Student: The target is an ABM domain-containing protein from Pseudomonadota: MQKLSIIRFKPKPECFDEFVAGITAFNGSKHRIFHLMRSGDELHAIVIRNSEILTQDAADGVNWLDGQRHLLQEFDAINRHTIALSGDLIHSTIE

The starting antibody Fv, numbered sequentially along each chain, is: VH: QVQLVQSGAEVKKPGASVKVSCKASGYTFDDDLTNWMRQAPGQGLEWMGWIDAKYRVTTYADKFQGRVTFTLDTSISTAYMELSRLRSDDTAVYYCAREEYDRNNWREDKWGQGTLVTVSS VL: DVVMTQSPLSLPVTLGQPASISCRSSQSLLNGFLLSVLHWYLQKPGQSPQLLIYLASNRAWGVPDRFSGSGSGTDFTLKISRVEAEDVGVYYCMQNLHIPATFGQGTKLEIK

This is the structural model for those sequences.
Amino acid sequence: MQKLSIIRFKPKPECFDEFVAGITAFNGSKHRIFHLMRSGDELHAIVIRNSEILTQDAADGVNWLDGQRHLLQEFDAINRHTIALSGDLIHSTIE
Amino acid sequence: QVQLVQSGAEVKKPGASVKVSCKASGYTFDDDLTNWMRQAPGQGLEWMGWIDAKYRVTTYADKFQGRVTFTLDTSISTAYMELSRLRSDDTAVYYCAREEYDRNNWREDKWGQGTLVTVSS
Amino acid sequence: DVVMTQSPLSLPVTLGQPASISCRSSQSLLNGFLLSVLHWYLQKPGQSPQLLIYLASNRAWGVPDRFSGSGSGTDFTLKISRVEAEDVGVYYCMQNLHIPATFGQGTKLEIK
């Protein structure tokens, strides 16, 4: 089963391009489908992954992110540097 | 390498207050949560709440709201828990625990050695 | 409050044999990354609790690989592949997604 995740980041304005370059390099060969969207001062990553690898892939991403926190603003005390939403992919027109 | 050292055991009468300290060594309190738990003799663990050093925010479990206060003195890397209007059923070992709270991060969790608070008349 | 239910509450085990402890939560523990915010602790006799497993399946630093965690959402299992004498104590599961954080009742592991 495939899962779709939307992960929100809030890069510091002066670090936005650096964070985009870093996340692109980290994800360049990891996923078949990976999109980045700029929405105001936020960057949203959209990732589609098989549920079989999702737990390890999410853990790898969190470990990578620990080295990038200096580029990001925090949302709040609970979420810190990311807000994520995931669900089952029930329909896609992407080949 | 990170250690949390708590203040010594205390004996209190009903109606009194107790203040337990939790001193950290090997790190700073800048970005971390200090959790407080207790364990009555022969019983399981109970979460009392936490204090976030960075945002200066406290969260208390409803059961303790109005009786407990968490504070920090970051200059000496020490957290405090004060519980007021003590009752005999507050007799427990009180623990502090430090964790790096981040939904996106692997965390390490270090607990203090515990502080026995006995409430008896 | 999220209720954490452990089974069994008492677990006598022969040295060298496997052990398994179940933990069930009354609500899903999945965060937005679909990681389960469920931790396992061991409290050895006379000691403070120590972290064994975090986020359902990750061993904490220095924890032997005979310990493993599994499960997702609401149903979780801690396994010890071969029980050793130093494994005696009370095992707790704990959820830290929903406030207040809550613990299971504990499972006392003893050597037969």

All structures and binding effects discussed here are inferred by computation, not measured.

What does heavy-chain D102->K do in the first round?

Tutor: The starting design has no reliable pose, so the contacts of this CDR-H3 aspartate are unknown. The variant ranks better and becomes the baseline. The lysine only grazes target D66 and R69. Removing a negative charge near D66 may help, though such light contact explains little.

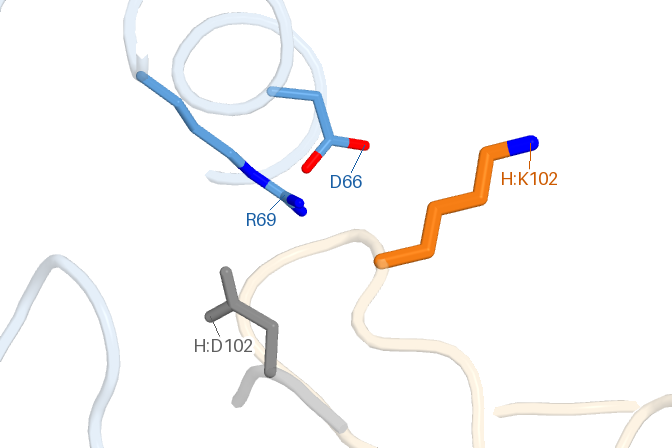
Heavy-chain D102->K is shown near target D66 and R69, with the old side chain gray, the new one orange and target residues blue. Dashes in these pictures mark polar contacts in a single prediction; the text follows the consensus of the predictions, so the two can differ.

Student: What about heavy-chain N104->E, in the same loop?

Tutor: The asparagine rests against target V62 and T82 and hydrogen-bonds to T82. The ranking is essentially unchanged, so the baseline stays. Glutamate keeps the V62 contact and the hydrogen bond and adds a salt bridge to target R69. Other contacts shift, with heavy-chain R103 leaving target V62 and N63 for I78, so gains and losses may cancel.

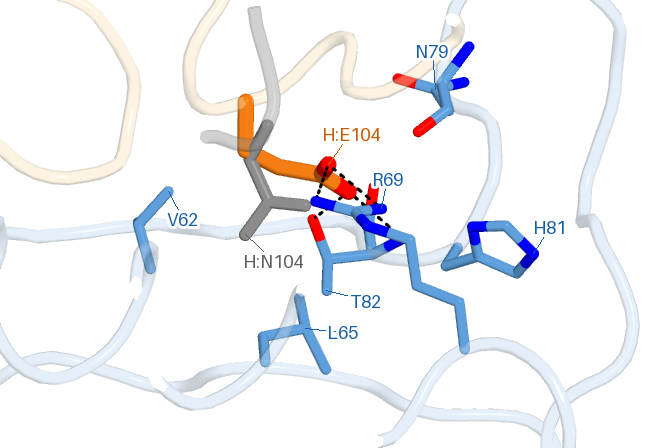
Heavy-chain N104->E is shown with target V62, R69 and T82.

Student: And heavy-chain L33->A / heavy-chain N104->E / light-chain L34->N?

Tutor: Heavy-chain L33 has no lasting target contact, N104 sits as before, and light-chain L34, in CDR-L1, lies against target K3, L54 and S86. This combination ranks far worse and is dropped. No dependable pose emerges. Since the glutamate alone is tolerated, suspicion falls on the leucine replacements, but this round cannot separate them.

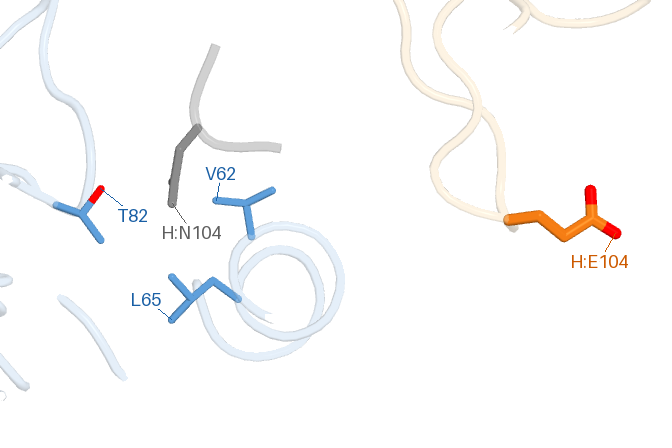
Heavy-chain N104->E is shown with target V62, L65 and T82.

Student: What happens with light-chain L34->N alone?

Tutor: It replaces that same leucine against target K3, L54 and S86. The modelled interaction gets much weaker, and the baseline keeps leucine. The variant cannot be placed reliably, perhaps because this baseline depends on the leucine's nonpolar contact. This substitution could by itself account for the previous result.

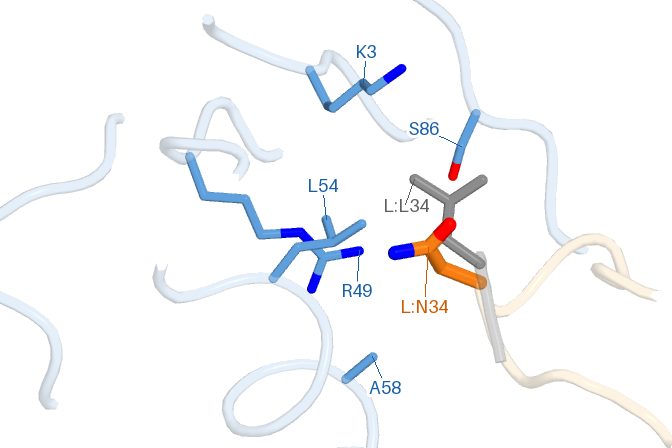
Light-chain L34->N is shown with target K3, L54 and S86.

Student: How does heavy-chain N104->Q fare?

Tutor: It lengthens the amide side chain that touches target V62 and T82. The design ranks far worse and is set aside, with no trustworthy pose to inspect. Glutamate is similar in length and tolerated, so size alone is an unlikely cause. Perhaps a longer side chain here needs the charge pairing with target R69 to compensate.

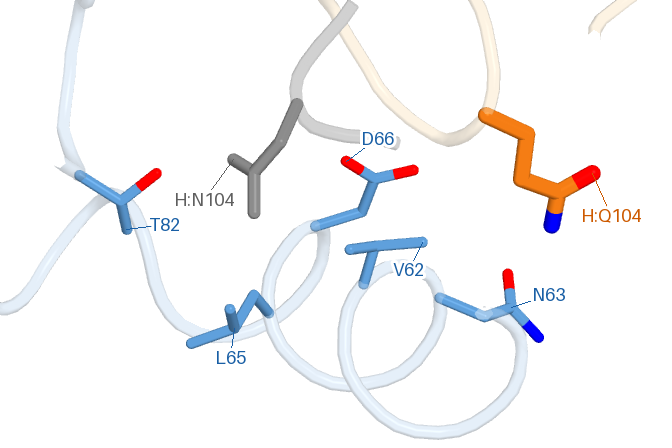
Heavy-chain N104->Q is shown with target V62, D66 and T82.

Student: What about its neighbour, heavy-chain R103->Y?

Tutor: The arginine leans on target V62 and N63, and its backbone hydrogen-bonds to D66. With tyrosine the modelled interaction gets stronger, giving a new baseline. The contacts stay the same, so they do not explain the gain, although an aromatic ring may cover this patch well.

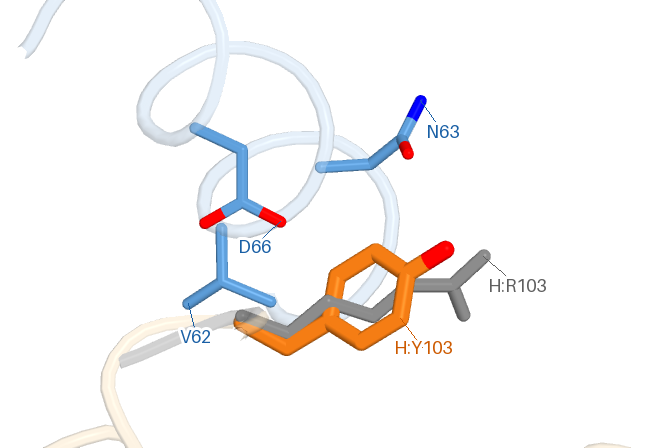
Heavy-chain R103->Y is shown with target V62, N63 and D66.

Student: What comes of heavy-chain Y103->G / heavy-chain W106->L / light-chain L35->I?

Tutor: Y103 holds the contacts just described. W106 lies against target R80 and hydrogen-bonds to the backbone of I78, while light-chain L35 covers target A58, A59 and V62 on a helix. The variant ranks far worse and is discarded. Its pose is uncertain. Losing aromatic surface, loosening the loop with glycine or moving a side-chain branch against the helix could each contribute.

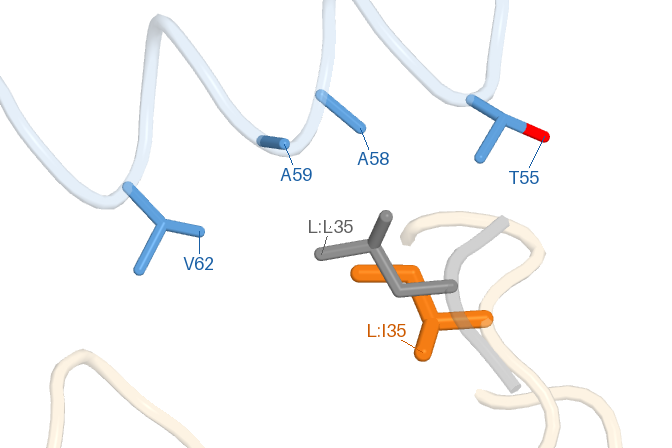
Light-chain L35->I is shown with target T55, A58, A59 and V62.

Student: And light-chain L34->N on the current baseline?

Tutor: The leucine still touches target K3, L54 and S86. This time the design ranks better, and asparagine is carried forward. It retains the L54 and S86 contacts but loses K3. Elsewhere, heavy-chain Y101 gains hydrogen bonds to target H81, light-chain G32 pairs backbone to backbone with target L85, and light-chain F33 leaves target L65. Only heavy-chain Y103 distinguishes this from the earlier attempt, so it may steady the complex enough for the loops to resettle.

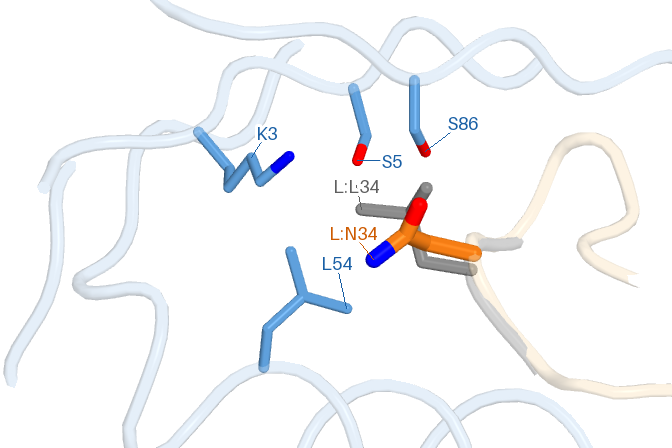
Light-chain L34->N is shown with target K3, S5, L54 and S86.

Student: What does heavy-chain D52->Y do?

Tutor: This CDR-H2 aspartate only brushes target A77. The modelled interaction becomes much weaker, so aspartate stays. There is no reliable pose, but the ring may be too bulky, or the negative charge may matter near target R80.

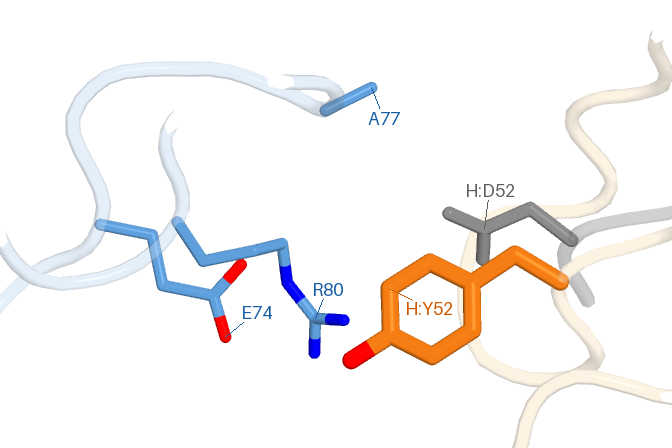
Heavy-chain D52->Y is shown with target E74, A77 and R80.

Student: How about heavy-chain D30->T / N104->E / R107->I?

Tutor: Neither D30 nor R107 touches the target consistently, and N104 now only skims target I78, N79 and T82. The trio ranks better and becomes the baseline. T30 and I107 make no lasting contact either. E104 settles against target V62, L65 and T82 and hydrogen-bonds to T82, despite the like charge of D66 nearby. Heavy-chain Y101 moves its hydrogen bonding from target H81 to the N79 backbone, and light-chain N34 loses target S86. The glutamate's fuller contact may help, but no single substitution can take the credit.

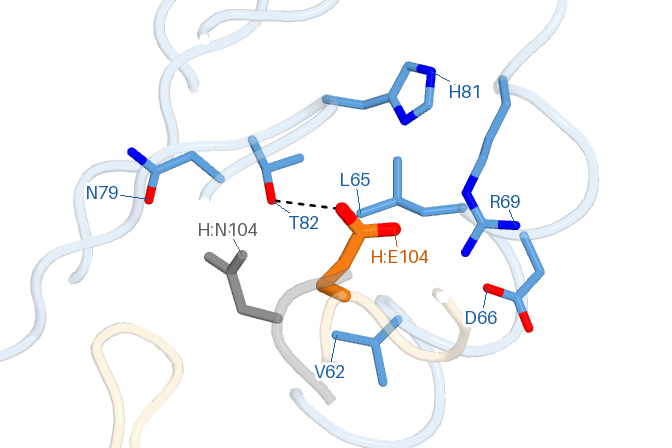
Heavy-chain N104->E is shown with target V62, L65, D66 and T82.

Student: And heavy-chain Y101->D / light-chain N34->R / light-chain L35->V?

Tutor: Y101 lies against target R69 and R80, with hydrogen bonds to R69 and N79. N34 touches target L54, and L35 covers target A58, A59 and V62. The result ranks far worse, leaving the baseline as it is. No convincing pose remains. The lost ring, the long charged arginine and the shorter valine are all plausible causes.

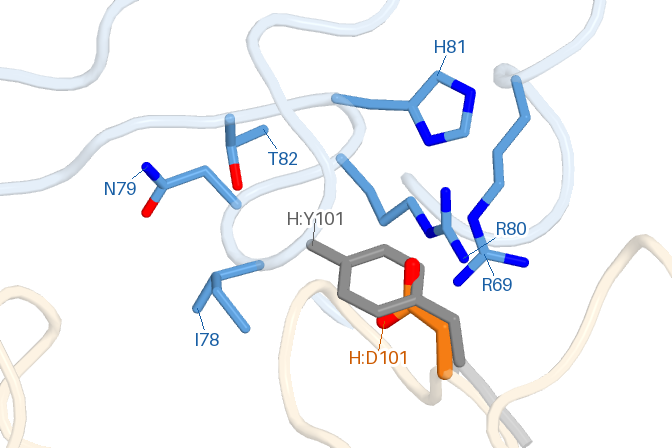
Heavy-chain Y101->D is shown with target R69, N79 and R80.

Student: What happens with heavy-chain Y103->R?

Tutor: The tyrosine contacts target V62, N63 and D66, with its backbone hydrogen-bonded to D66. Restoring arginine makes the modelled interaction stronger, and it is kept. It preserves the V62 and N63 packing and the backbone bond, adding a hydrogen bond to N63 and a salt bridge to D66, while heavy-chain Y101 loses its backbone bond to target R69. Arginine lacked those added bonds earlier, so the intervening substitutions may position it differently, which could explain the reversed preference.

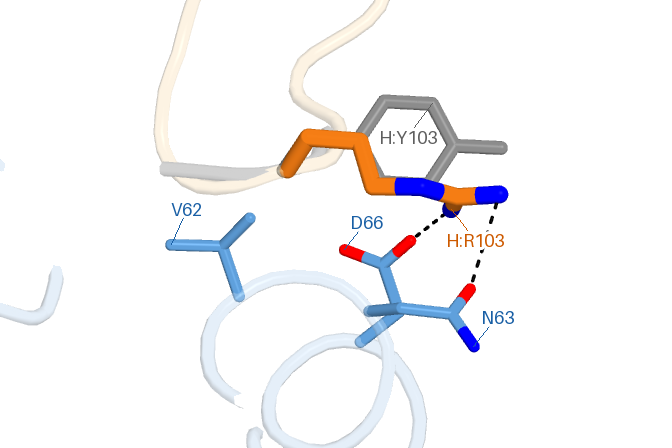
Heavy-chain Y103->R is shown with target V62, N63 and D66.

Student: What about light-chain G32->L?

Tutor: This CDR-L1 glycine hydrogen-bonds backbone to backbone with S86 on a target strand. Leucine ranks far worse and is not adopted. The complex has no dependable pose, possibly because close strand pairing needs glycine's small size or backbone freedom.

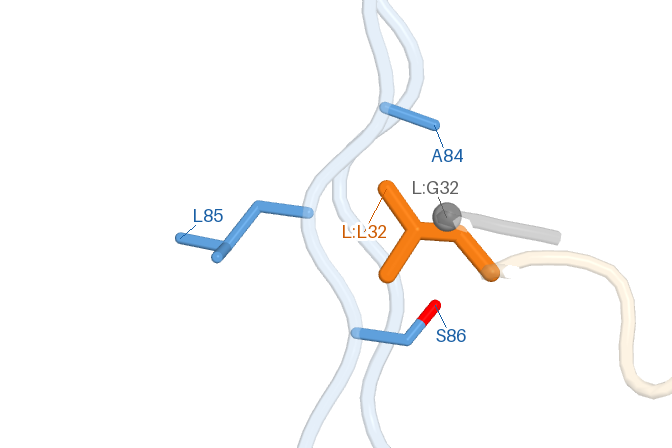
Light-chain G32->L is shown with target A84, L85 and S86.

Student: How does heavy-chain R103->N fare?

Tutor: The arginine touches target V62, hydrogen-bonds to N63 and pairs its charge with D66. With asparagine the modelled interaction gets much weaker, so arginine remains. Only the V62 contact and the backbone bond to D66 survive. The short, neutral side chain cannot form the salt bridge and no longer meets N63, which probably explains the drop.

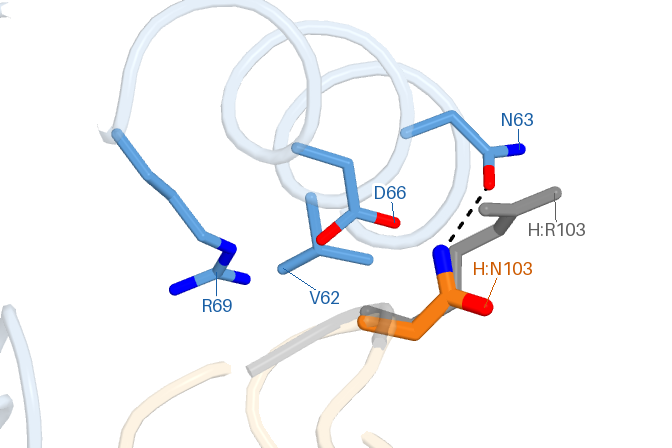
Heavy-chain R103->N is shown with target V62, N63, D66 and R69.

Student: And light-chain G32->P?

Tutor: The glycine again pairs with the backbone of target S86. Proline ranks far worse, and the baseline holds. It touches target A84 and keeps a hydrogen bond from its backbone to S86, but the backbone-to-backbone pairing disappears. Proline has no amide hydrogen and restricts the loop, so, like leucine, it probably disturbs a geometry that glycine allows.

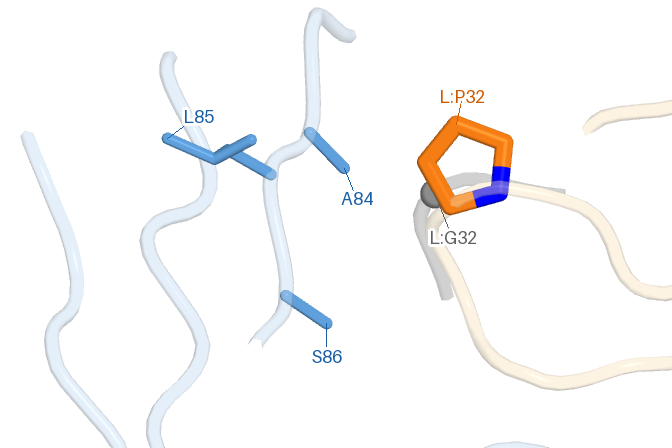
Light-chain G32->P is shown with target A84, L85 and S86.

Student: Which design is best overall?

Tutor: The baseline from the Y103->R round, which ranks far better than the start and has a confidently predicted interface. It carries heavy-chain D30->T / D102->K / N104->E / R107->I and light-chain L34->N. Its sequence is: VH: QVQLVQSGAEVKKPGASVKVSCKASGYTFTDDLTNWMRQAPGQGLEWMGWIDAKYRVTTYADKFQGRVTFTLDTSISTAYMELSRLRSDDTAVYYCAREEYKRENWIEDKWGQGTLVTVSS VL: DVVMTQSPLSLPVTLGQPASISCRSSQSLLNGFNLSVLHWYLQKPGQSPQLLIYLASNRAWGVPDRFSGSGSGTDFTLKISRVEAEDVGVYYCMQNLHIPATFGQGTKLEIK

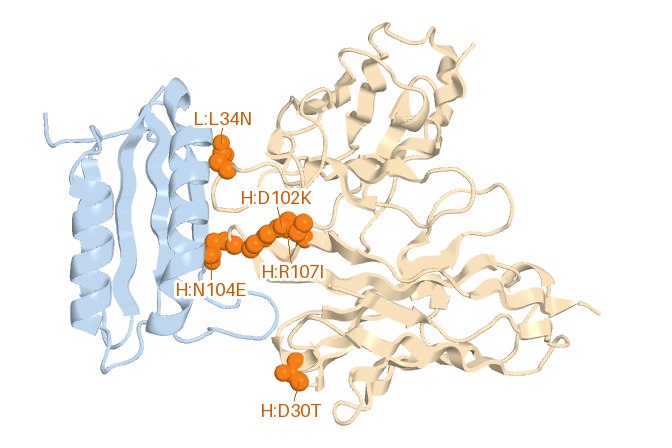
The whole final complex is shown with the target pale blue, the binder pale orange and side chains that differ from the start as orange spheres.

Student: What does this target want from a binder?

Tutor: The predictions favor nonpolar cover around target V62, bordered by matched charges. Heavy-chain 103 suits a large side chain, in the final setting an arginine paired with target D66. Heavy-chain E104 bonds to target T82 and R69, although glutamate alone brings no gain. Light-chain L35 covers the target helix from T55 to V62, and light-chain F33 nestles against target I7, V62, T82 and A84. At light-chain 32, glycine is favored for pairing with the target strand.

Around target R80, the models place the aromatic heavy-chain Y55, Y101 and W106, with heavy-chain D52 forming a salt bridge to it and heavy-chain K54 pairing with target E74.

The predictions disfavor leucine or proline at light-chain 32, and tyrosine at 52, asparagine at 103 or glutamine at 104 in the heavy chain. The case for keeping heavy-chain Y101 and W106 and light-chain L35 is less direct, since they change only in combinations. Preferences at light-chain 34 and heavy-chain 103 reverse with the surrounding sequence, so the predictions favor choosing those residues together with the rest of the interface.